# Mutating a minibinder against a Gloeothece acetyltransferase

The target is a GCN5-related N-acetyltransferase from Gloeothece, possibly one domain of it. Its binding site spans helices, strands and loops rich in aromatic side chains.

Target sequence: MEWNIRLANLEDFPQIHQLIKQVFEENSKYEMTEEGQKNFLLFIQTHELISRSQNGAEFWVCEADAKIVGVIEFAYYNHIYLYFVEKNYRGQGVGKALFNQIKTRVKGDITANSTAYALPVYLKLGFVQNGKLFTRKGISAYPVMYKRD

Starting minibinder, 92 residues: MSKEEMEKIYEEFMKIVDEEAKDLDKEDVEELKKLFKELLKKELEQGEKGGPYLKKIYSIAKMTLLSPMIIKQMEKQVKDMIKDIKEMLKKL

Structure prediction before any mutation:
């Protein structure tokens, strides 16, 4: 199994959308209300991903055999907006490699909002939970923070 | 960026703040709006070269205030925007 981390190209965003939608359908939607699912699906539309990438968001992808198998979206102010790994590539270091790329981009603390399912992954990466489960726009998450010294 | 584009960004920014920041600290919201108005005035003075700071802050505000993926971090993000605008104004 060989894969690499790189910045997303414009042509990648349809595959990025499909990857995120696939993971959403597998597990993420069950942590959302109908309102939350609608809002999340709008947030991940291909044209929305492209628009954010052109306006300050960094999308880093993991590519294996010309297929995108992981993605992380990082934007102002030091926040992870999207962070997904294809089911068959989980537990192989893809997620850690994506996060390590973000760590090289900034010096300050990094925040994210974790589903209940993903929380152990964030904790293993060195994040700490910095708030109770919170709900906004039908999406519930645990606020997490990676502290930098 | 044209004057019309900058003014459209300003109007859209104010609408987003009015609609989405209702539960945030009122002093922070009012300062954010005041500073963005000052930023508009300064960038209009730059002529065709103006607008990059407005566009940056507008893009951040859309992610902070409209995104379902910002939850607890919104108050801190607004404070960071305020700080960023203040630094931009010093450079203009």
């Amino acid at each position: 199994m060989e894969w690499n981390i790189r910045l997303a190209n414009l042509e990648d965003f349809p595959q990025i959308h499909q990857l995120i939608k696939q993971v959403f359908e597998e597990n993420s939607k069950y942590e959302m209300t109908e309102e939350g699912q609608k809002n999340f699906l709008l947030f991940i539309q291909t044209h929305e991903l492209i628009s954010r990438s052109q306006n300050g968001a960094e999308f880093w992808v993991c590519e294996a055999d010309a297929k995108i198998v992981g993605v992380i979206e990082f934007a102002y102010y030091n926040h992870i907006y999207l962070y997904f790994v294809e089911k068959n590539y989980r537990g192989q270091g893809v997620g850690k490699a994506l996060f390590n790329q973000i760590k090289t981009r900034v010096k300050g603390d990094i925040t994210a909002n974790s589903t209940a399912y993903a929380l152990p992954v964030y904790l293993k990466l060195g994040f700490v939970q910095n708030g109770k489960l919170f709900t906004r726009k039908g999406i519930s998450a645990y606020p997490v923070m990676y502290k930098r010294d | 960026m044209s004057k019309e584009e900058m003014e459209k960004i300003y109007e859209e920014f104010m609408k987003i703040v009015d609609e989405e920041a209702k539960d945030l600290d009122k002093e922070d919201v009012e300062e954010l709006k005041k500073l963005f108005k000052e930023l508009l005035k300064k960038e209009l003075e730059q002529g065709e070269k103006g607008g990059p700071y407005l566009k940056k802050i507008y893009s951040i505000a859309k992610m902070t205030l409209l995104s379902p993926m910002i939850i607890k971090q919104m108050e801190k993000q607004v404070k960071d925007m305020i700080k960023d605008i203040k630094e931009m104004l010093k450079k203009l």

Initially, binder helix 3 lies against target Arg52, Tyr76 and Tyr81, and helix 4 meets target Tyr77. The connecting loop runs past target Phe43, Asn113 and Arg136. All structures and binding effects here are computed, with no experimental measurement behind them.

Each design makes two mutations in the reference, the best binder so far.

## Helix contacts and the connecting loop

What happens with proline in place of Lys56 and asparagine in place of Ser67?

Result: The pair is predicted to destabilize the complex and is dropped. Asn67 keeps serine's contacts and adds target Tyr81, but Pro56 loses the packing against target Tyr76. Proline may also disturb helix 3.

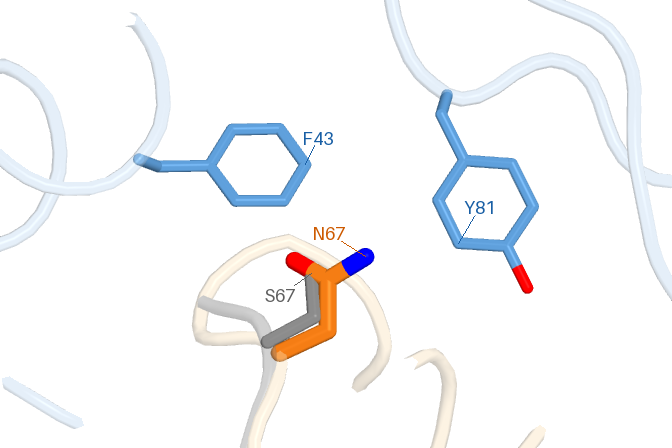
Asparagine (orange) in place of Ser67 (gray), with target Phe43 and Tyr81 (blue). Only one of the repeated predictions is pictured each time, with dashes for its possible hydrogen bonds; some don't hold up in repeat predictions, and the text doesn't count them.

What about tryptophan in place of Glu20 and tyrosine in place of Met81?

Result: Destabilization is predicted, so the reference stands. Trp20 rests against target Arg136 but gives up salt bridges to it and Lys137, a plausible cost. The new tyrosine meets target Tyr77, as methionine does.

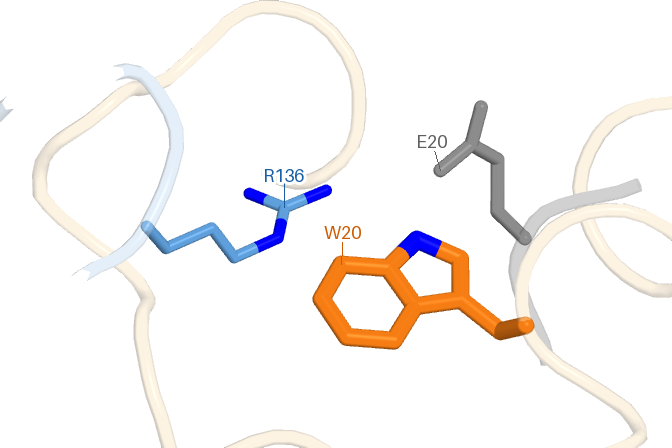
Tryptophan in place of Glu20, beside target Arg136.

How do proline in place of Ile71 and arginine in place of Asp80 fare?

Result: They are predicted to stabilize the complex, and this design becomes the reference. Of isoleucine's packing against target Asn113, Phe134 and Arg136, Pro71 retains only Phe134, while Arg80 stays against target Tyr77. Binder Lys62 gains a salt bridge to target Glu48. Proline may usefully stiffen the loop, but neither mutation can be credited alone.

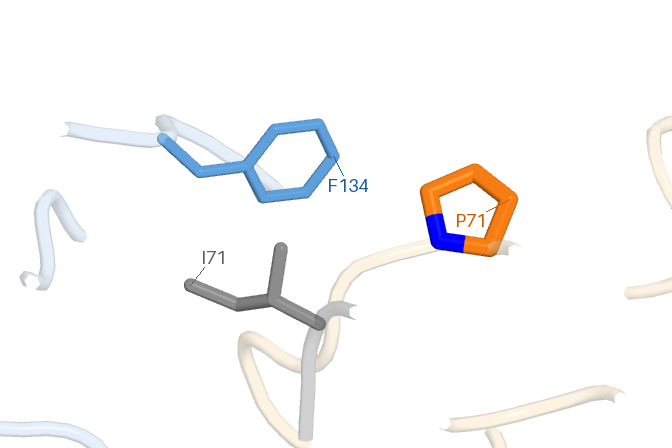
Proline in place of Ile71, beside target Phe134.

What follows from phenylalanine in place of Met63 and aspartate in place of Thr64?

Result: The complex is predicted to be greatly destabilized, and both are discarded. In the reference, Met63 nestles against target Arg52, Ala75 and Tyr81, while Thr64 grazes the target. The mutant cannot be placed reliably, so crowding or a buried charge is only a guess.

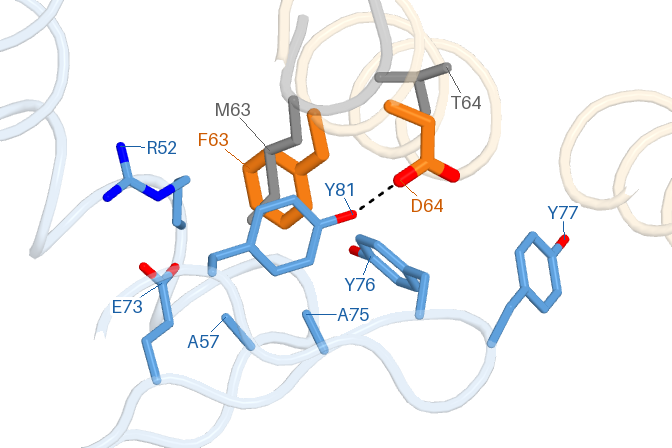
Phenylalanine in place of Met63 and aspartate in place of Thr64, with target Arg52, Ala75 and Tyr81.

And tryptophan in place of Leu65 with leucine in place of Met69?

Result: These are predicted to destabilize the complex strongly and are not kept. Trp65 preserves a backbone hydrogen bond to target Arg136. Leu69 adds packing against target Phe40, Phe43 and Ile139, yet the binder shifts and helix 3 loses contacts with target Asn55 and Glu48. Local gains may come at a cost elsewhere.

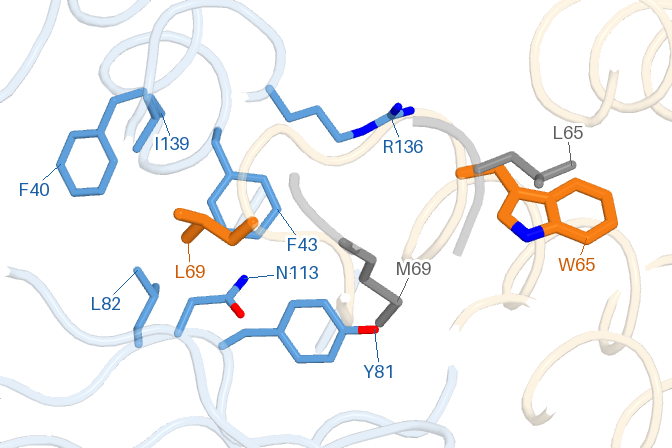
Leucine in place of Met69 and tryptophan in place of Leu65, with target Phe40, Phe43 and Arg136.

What do leucine in place of Met63 and isoleucine in place of Arg80 do?

Result: They are predicted to destabilize the complex, leaving the reference unchanged. Leu63 trades target Ala75 for Phe43, and Ile80 still lies against target Tyr77. The contacts offer no clear explanation.

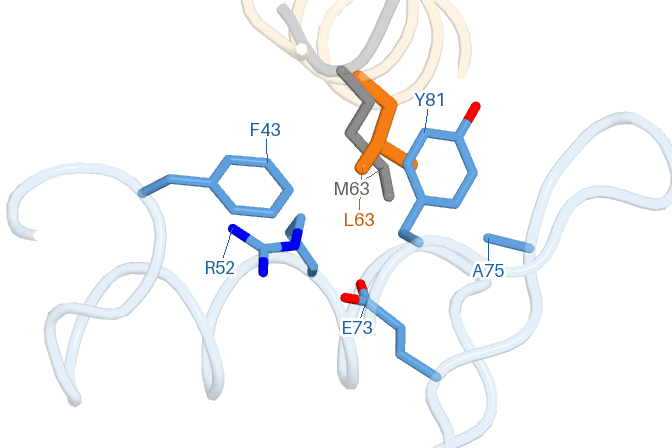
Leucine in place of Met63, with target Phe43, Arg52 and Tyr81.

## The target's strands and binder helix 3

What happens with glycine in place of Ile70 and proline in place of Lys72?

Result: This design is predicted to stabilize the complex and takes over as the reference. As the binder shifts, Gly70 forms backbone hydrogen bonds with target Asn113 and Arg136. Pro72, replacing a lysine with no steady partner, inherits isoleucine's packing against target Phe134 and Pro143. Glycine's flexibility may let the backbone settle against the strands.

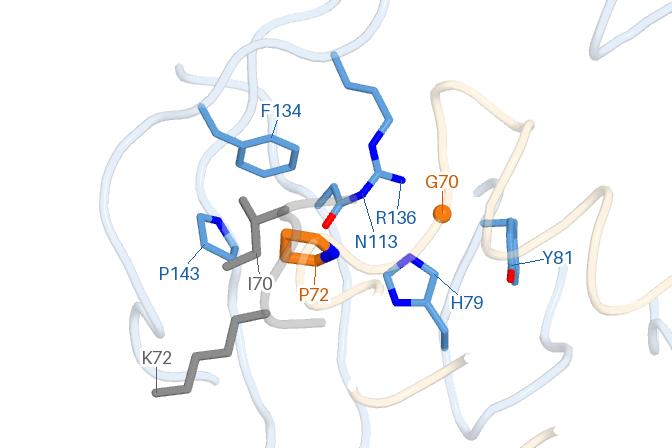
Glycine in place of Ile70 and proline in place of Lys72, with target Asn113, Phe134, Arg136 and Pro143.

How about glutamate in place of Lys55 and methionine in place of Leu66?

Result: Predicted stability is essentially unchanged, and the reference stays. Position 55 loosens its contact with target Asn55. Position 66 still bonds to target Lys137 through the backbone, which may explain its tolerance.

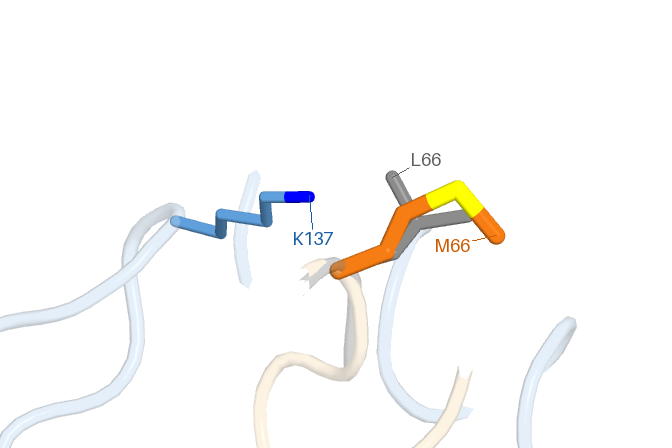
Methionine in place of Leu66, beside target Lys137.

What comes of glutamate in place of both Met69 and Pro72?

Result: A large destabilization is predicted, and neither is retained. Glu69 hydrogen-bonds to target His79 and Asn113 but abandons Phe40 and Phe43, while Glu72 leaves target Phe134 and Pro143. The binder shifts, probably because charged groups suit these nonpolar patches poorly.

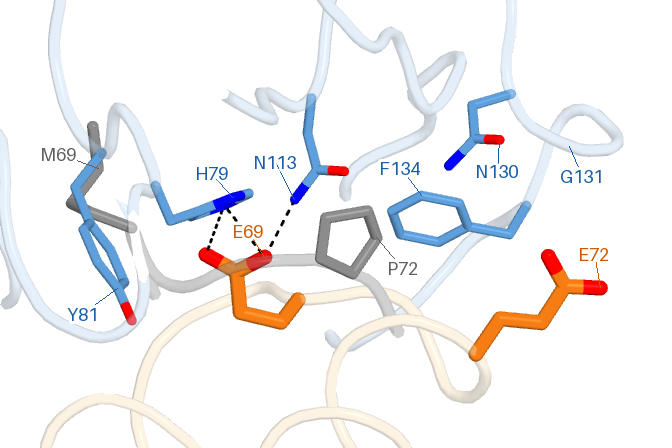
Glutamate in place of Met69 and Pro72, with target His79, Asn113 and Phe134.

And isoleucine in place of both Gly70 and Pro72?

Result: The pair is predicted to destabilize the complex and is set aside. Ile72 keeps proline's packing partners, but binder positions 70 and 71 lose their backbone hydrogen bonds to target Arg136. This suggests that loop shape matters alongside hydrophobic contact.

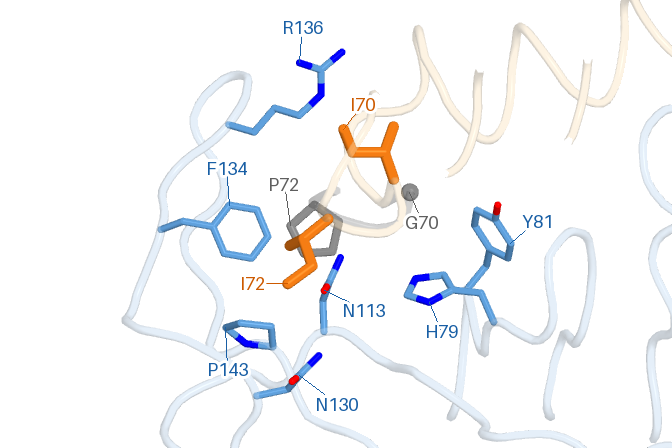
Isoleucine in place of Gly70 and Pro72, with target Asn113, Phe134 and Arg136.

What about lysine in place of both Pro72 and Met74?

Result: This is predicted to destabilize the complex severely, so the reference holds. Lys72 loses target Phe134 and Pro143. Lys74 lies against target Arg136 as methionine does, but brings a likely repulsive positive charge. The binder shifts, and its Met69 leaves target Phe40 and Phe43.

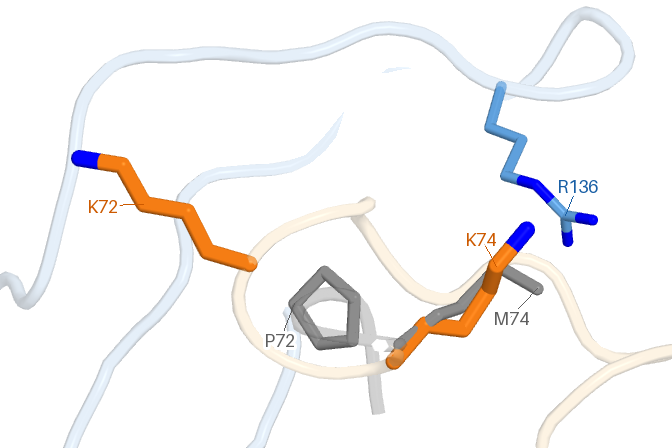
Lysine in place of Pro72 and Met74, with target Arg136.

How do serine in place of Lys55 and tyrosine in place of Lys56 fare?

Result: The complex is predicted to be about as stable as before, and neither is adopted. Ser55 lets go of target Asn55, while Tyr56 leans on target Tyr76 without lysine's hydrogen bond. Those lost contacts appear dispensable here.

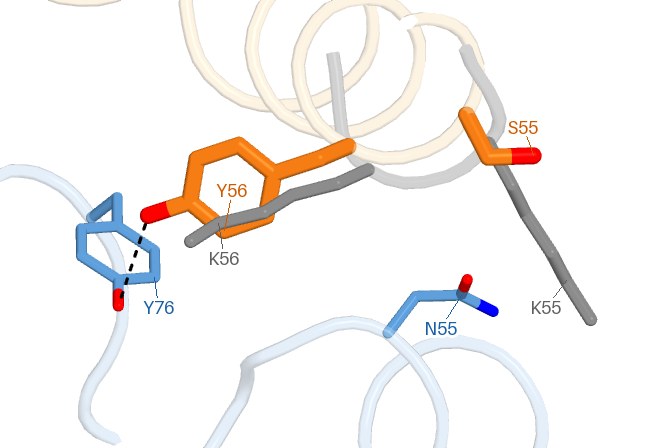
Tyrosine in place of Lys56 and serine in place of Lys55, with target Asn55 and Tyr76.

What follows from isoleucine in place of Met63 and alanine in place of Leu66?

Result: Together they are predicted to stabilize the complex, giving a new reference. Ile63 stays against target Arg52 and Tyr81 but loses Ala75 and a backbone hydrogen bond to Tyr81. Ala66 gives up the bond to target Lys137. These contact losses do not explain the gain.

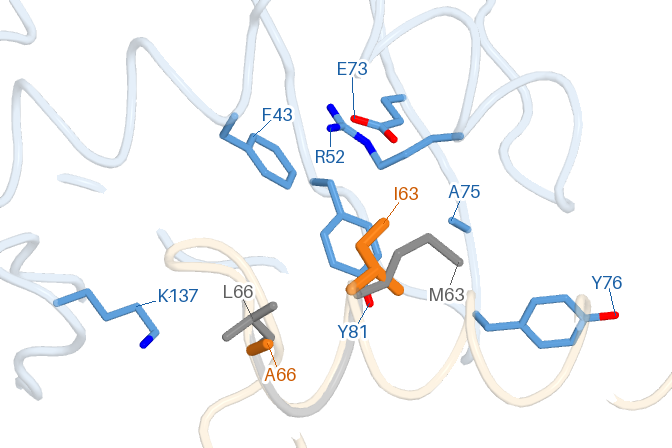
Isoleucine in place of Met63 and alanine in place of Leu66, with target Arg52, Tyr81 and Lys137.

## Target Arg136 and the aromatic patches

What do aspartate in place of Gly70 and glutamate in place of Asp84 do?

Result: They are predicted to destabilize the complex greatly and are dropped. Asp70 swaps a backbone hydrogen bond to target Arg136 for a salt bridge, and binder Thr64 and Met69 also lose backbone bonds. Glu84 still hydrogen-bonds to target Tyr77 but no longer packs there.

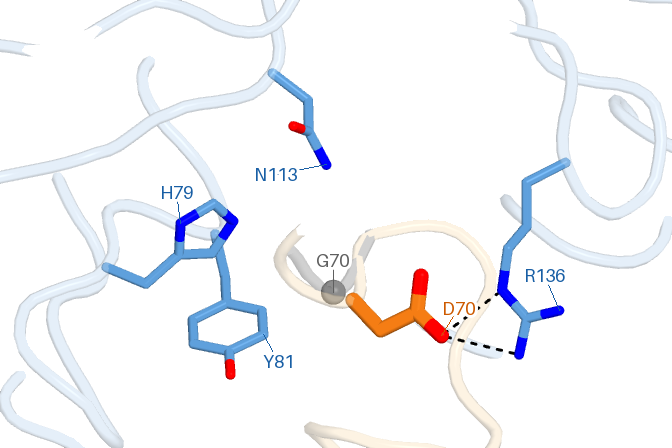
Aspartate in place of Gly70, with target Asn113 and Arg136.

And isoleucine in place of Lys56 with glutamate in place of Gly70?

Result: Strong destabilization is predicted, so the reference remains. Ile56 only brushes target Tyr76. Glu70 forms a salt bridge with target Arg136, but binder positions 64, 69, 70 and 71 lose backbone hydrogen bonds. Both acidic designs suggest that charge pairing cannot replace this network.

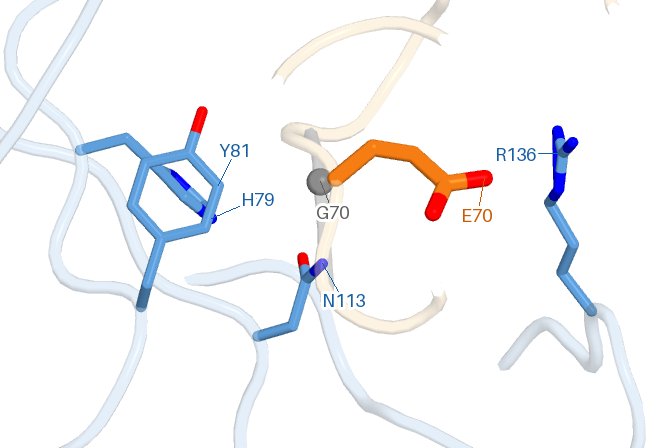
Glutamate in place of Gly70, with target Asn113 and Arg136.

What happens with tyrosine in place of Ser59 and tryptophan in place of Pro68?

Result: The mutations are predicted to destabilize the complex and are not kept. Tyr59 makes fuller contact with target Asn55, and Trp68 exchanges target Lys137 for Phe40. Binder Lys56 and Thr64 lose hydrogen bonds, perhaps displaced by the added bulk.

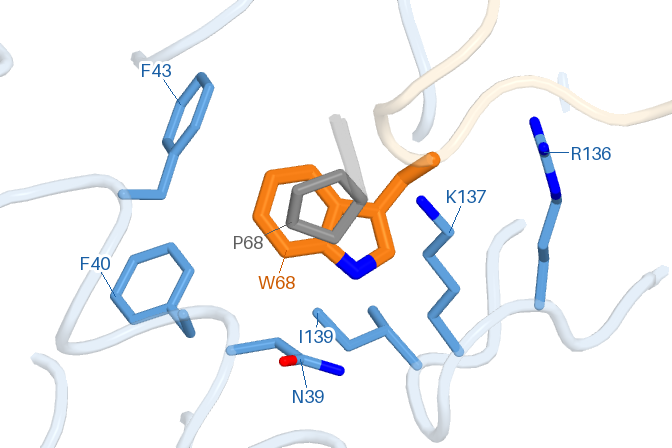
Tryptophan in place of Pro68, with target Asn39, Phe40, Phe43 and Ile139.

How about histidine in place of Lys62 and tyrosine in place of Asp84?

Result: A less stable complex is predicted, and the reference stands. Position 62 hardly reaches target Glu48 before or after. Tyr84 loses aspartate's hydrogen bond and packing with target Tyr77, a possible cause.

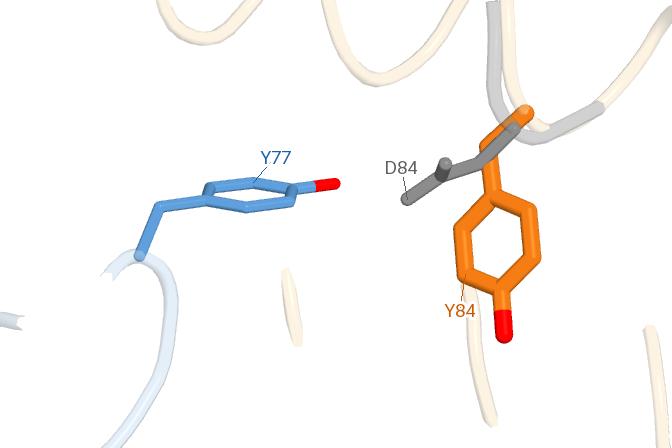
Tyrosine in place of Asp84, beside target Tyr77.

## The whole interface

The best design carries Ile63, Ala66, Gly70, Pro71, Pro72 and Arg80. Its interface is confidently modelled, and its complex is predicted to be far more stable than the starting one.

Final sequence: MSKEEMEKIYEEFMKIVDEEAKDLDKEDVEELKKLFKELLKKELEQGEKGGPYLKKIYSIAKITLASPMGPPQMEKQVKRMIKDIKEMLKKL

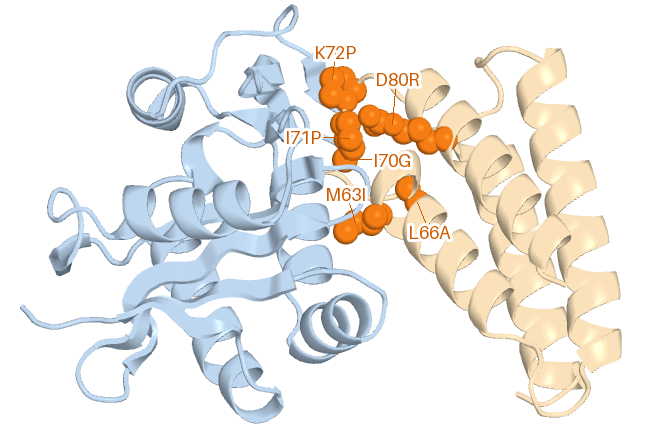
The final complex, with the target pale blue, the binder pale orange and mutated side chains as orange spheres.

What does this target want from a binder?

Because mutations come in pairs, individual preferences are inferences. The predictions favor a loop with Pro68 and Met69 against the patch around target Phe43, followed by Gly70, Pro71 and Pro72, which bond through the backbone to target Asn113 and Arg136 and cover Phe134 and Pro143. On the binder's helices, they favor Ile63 against target Arg52 and Tyr81, uncharged Met74 beside target Arg136, acidic Glu20 near target Lys137, and Arg80, Met81 and Asp84 around target Tyr77.

Binder positions 55, 56 and 66 tolerate some variety. The predictions disfavor proline at 56, large aromatics at 63, 65 or 68, acids at 69 or 70, and charged replacements at 72 or 74.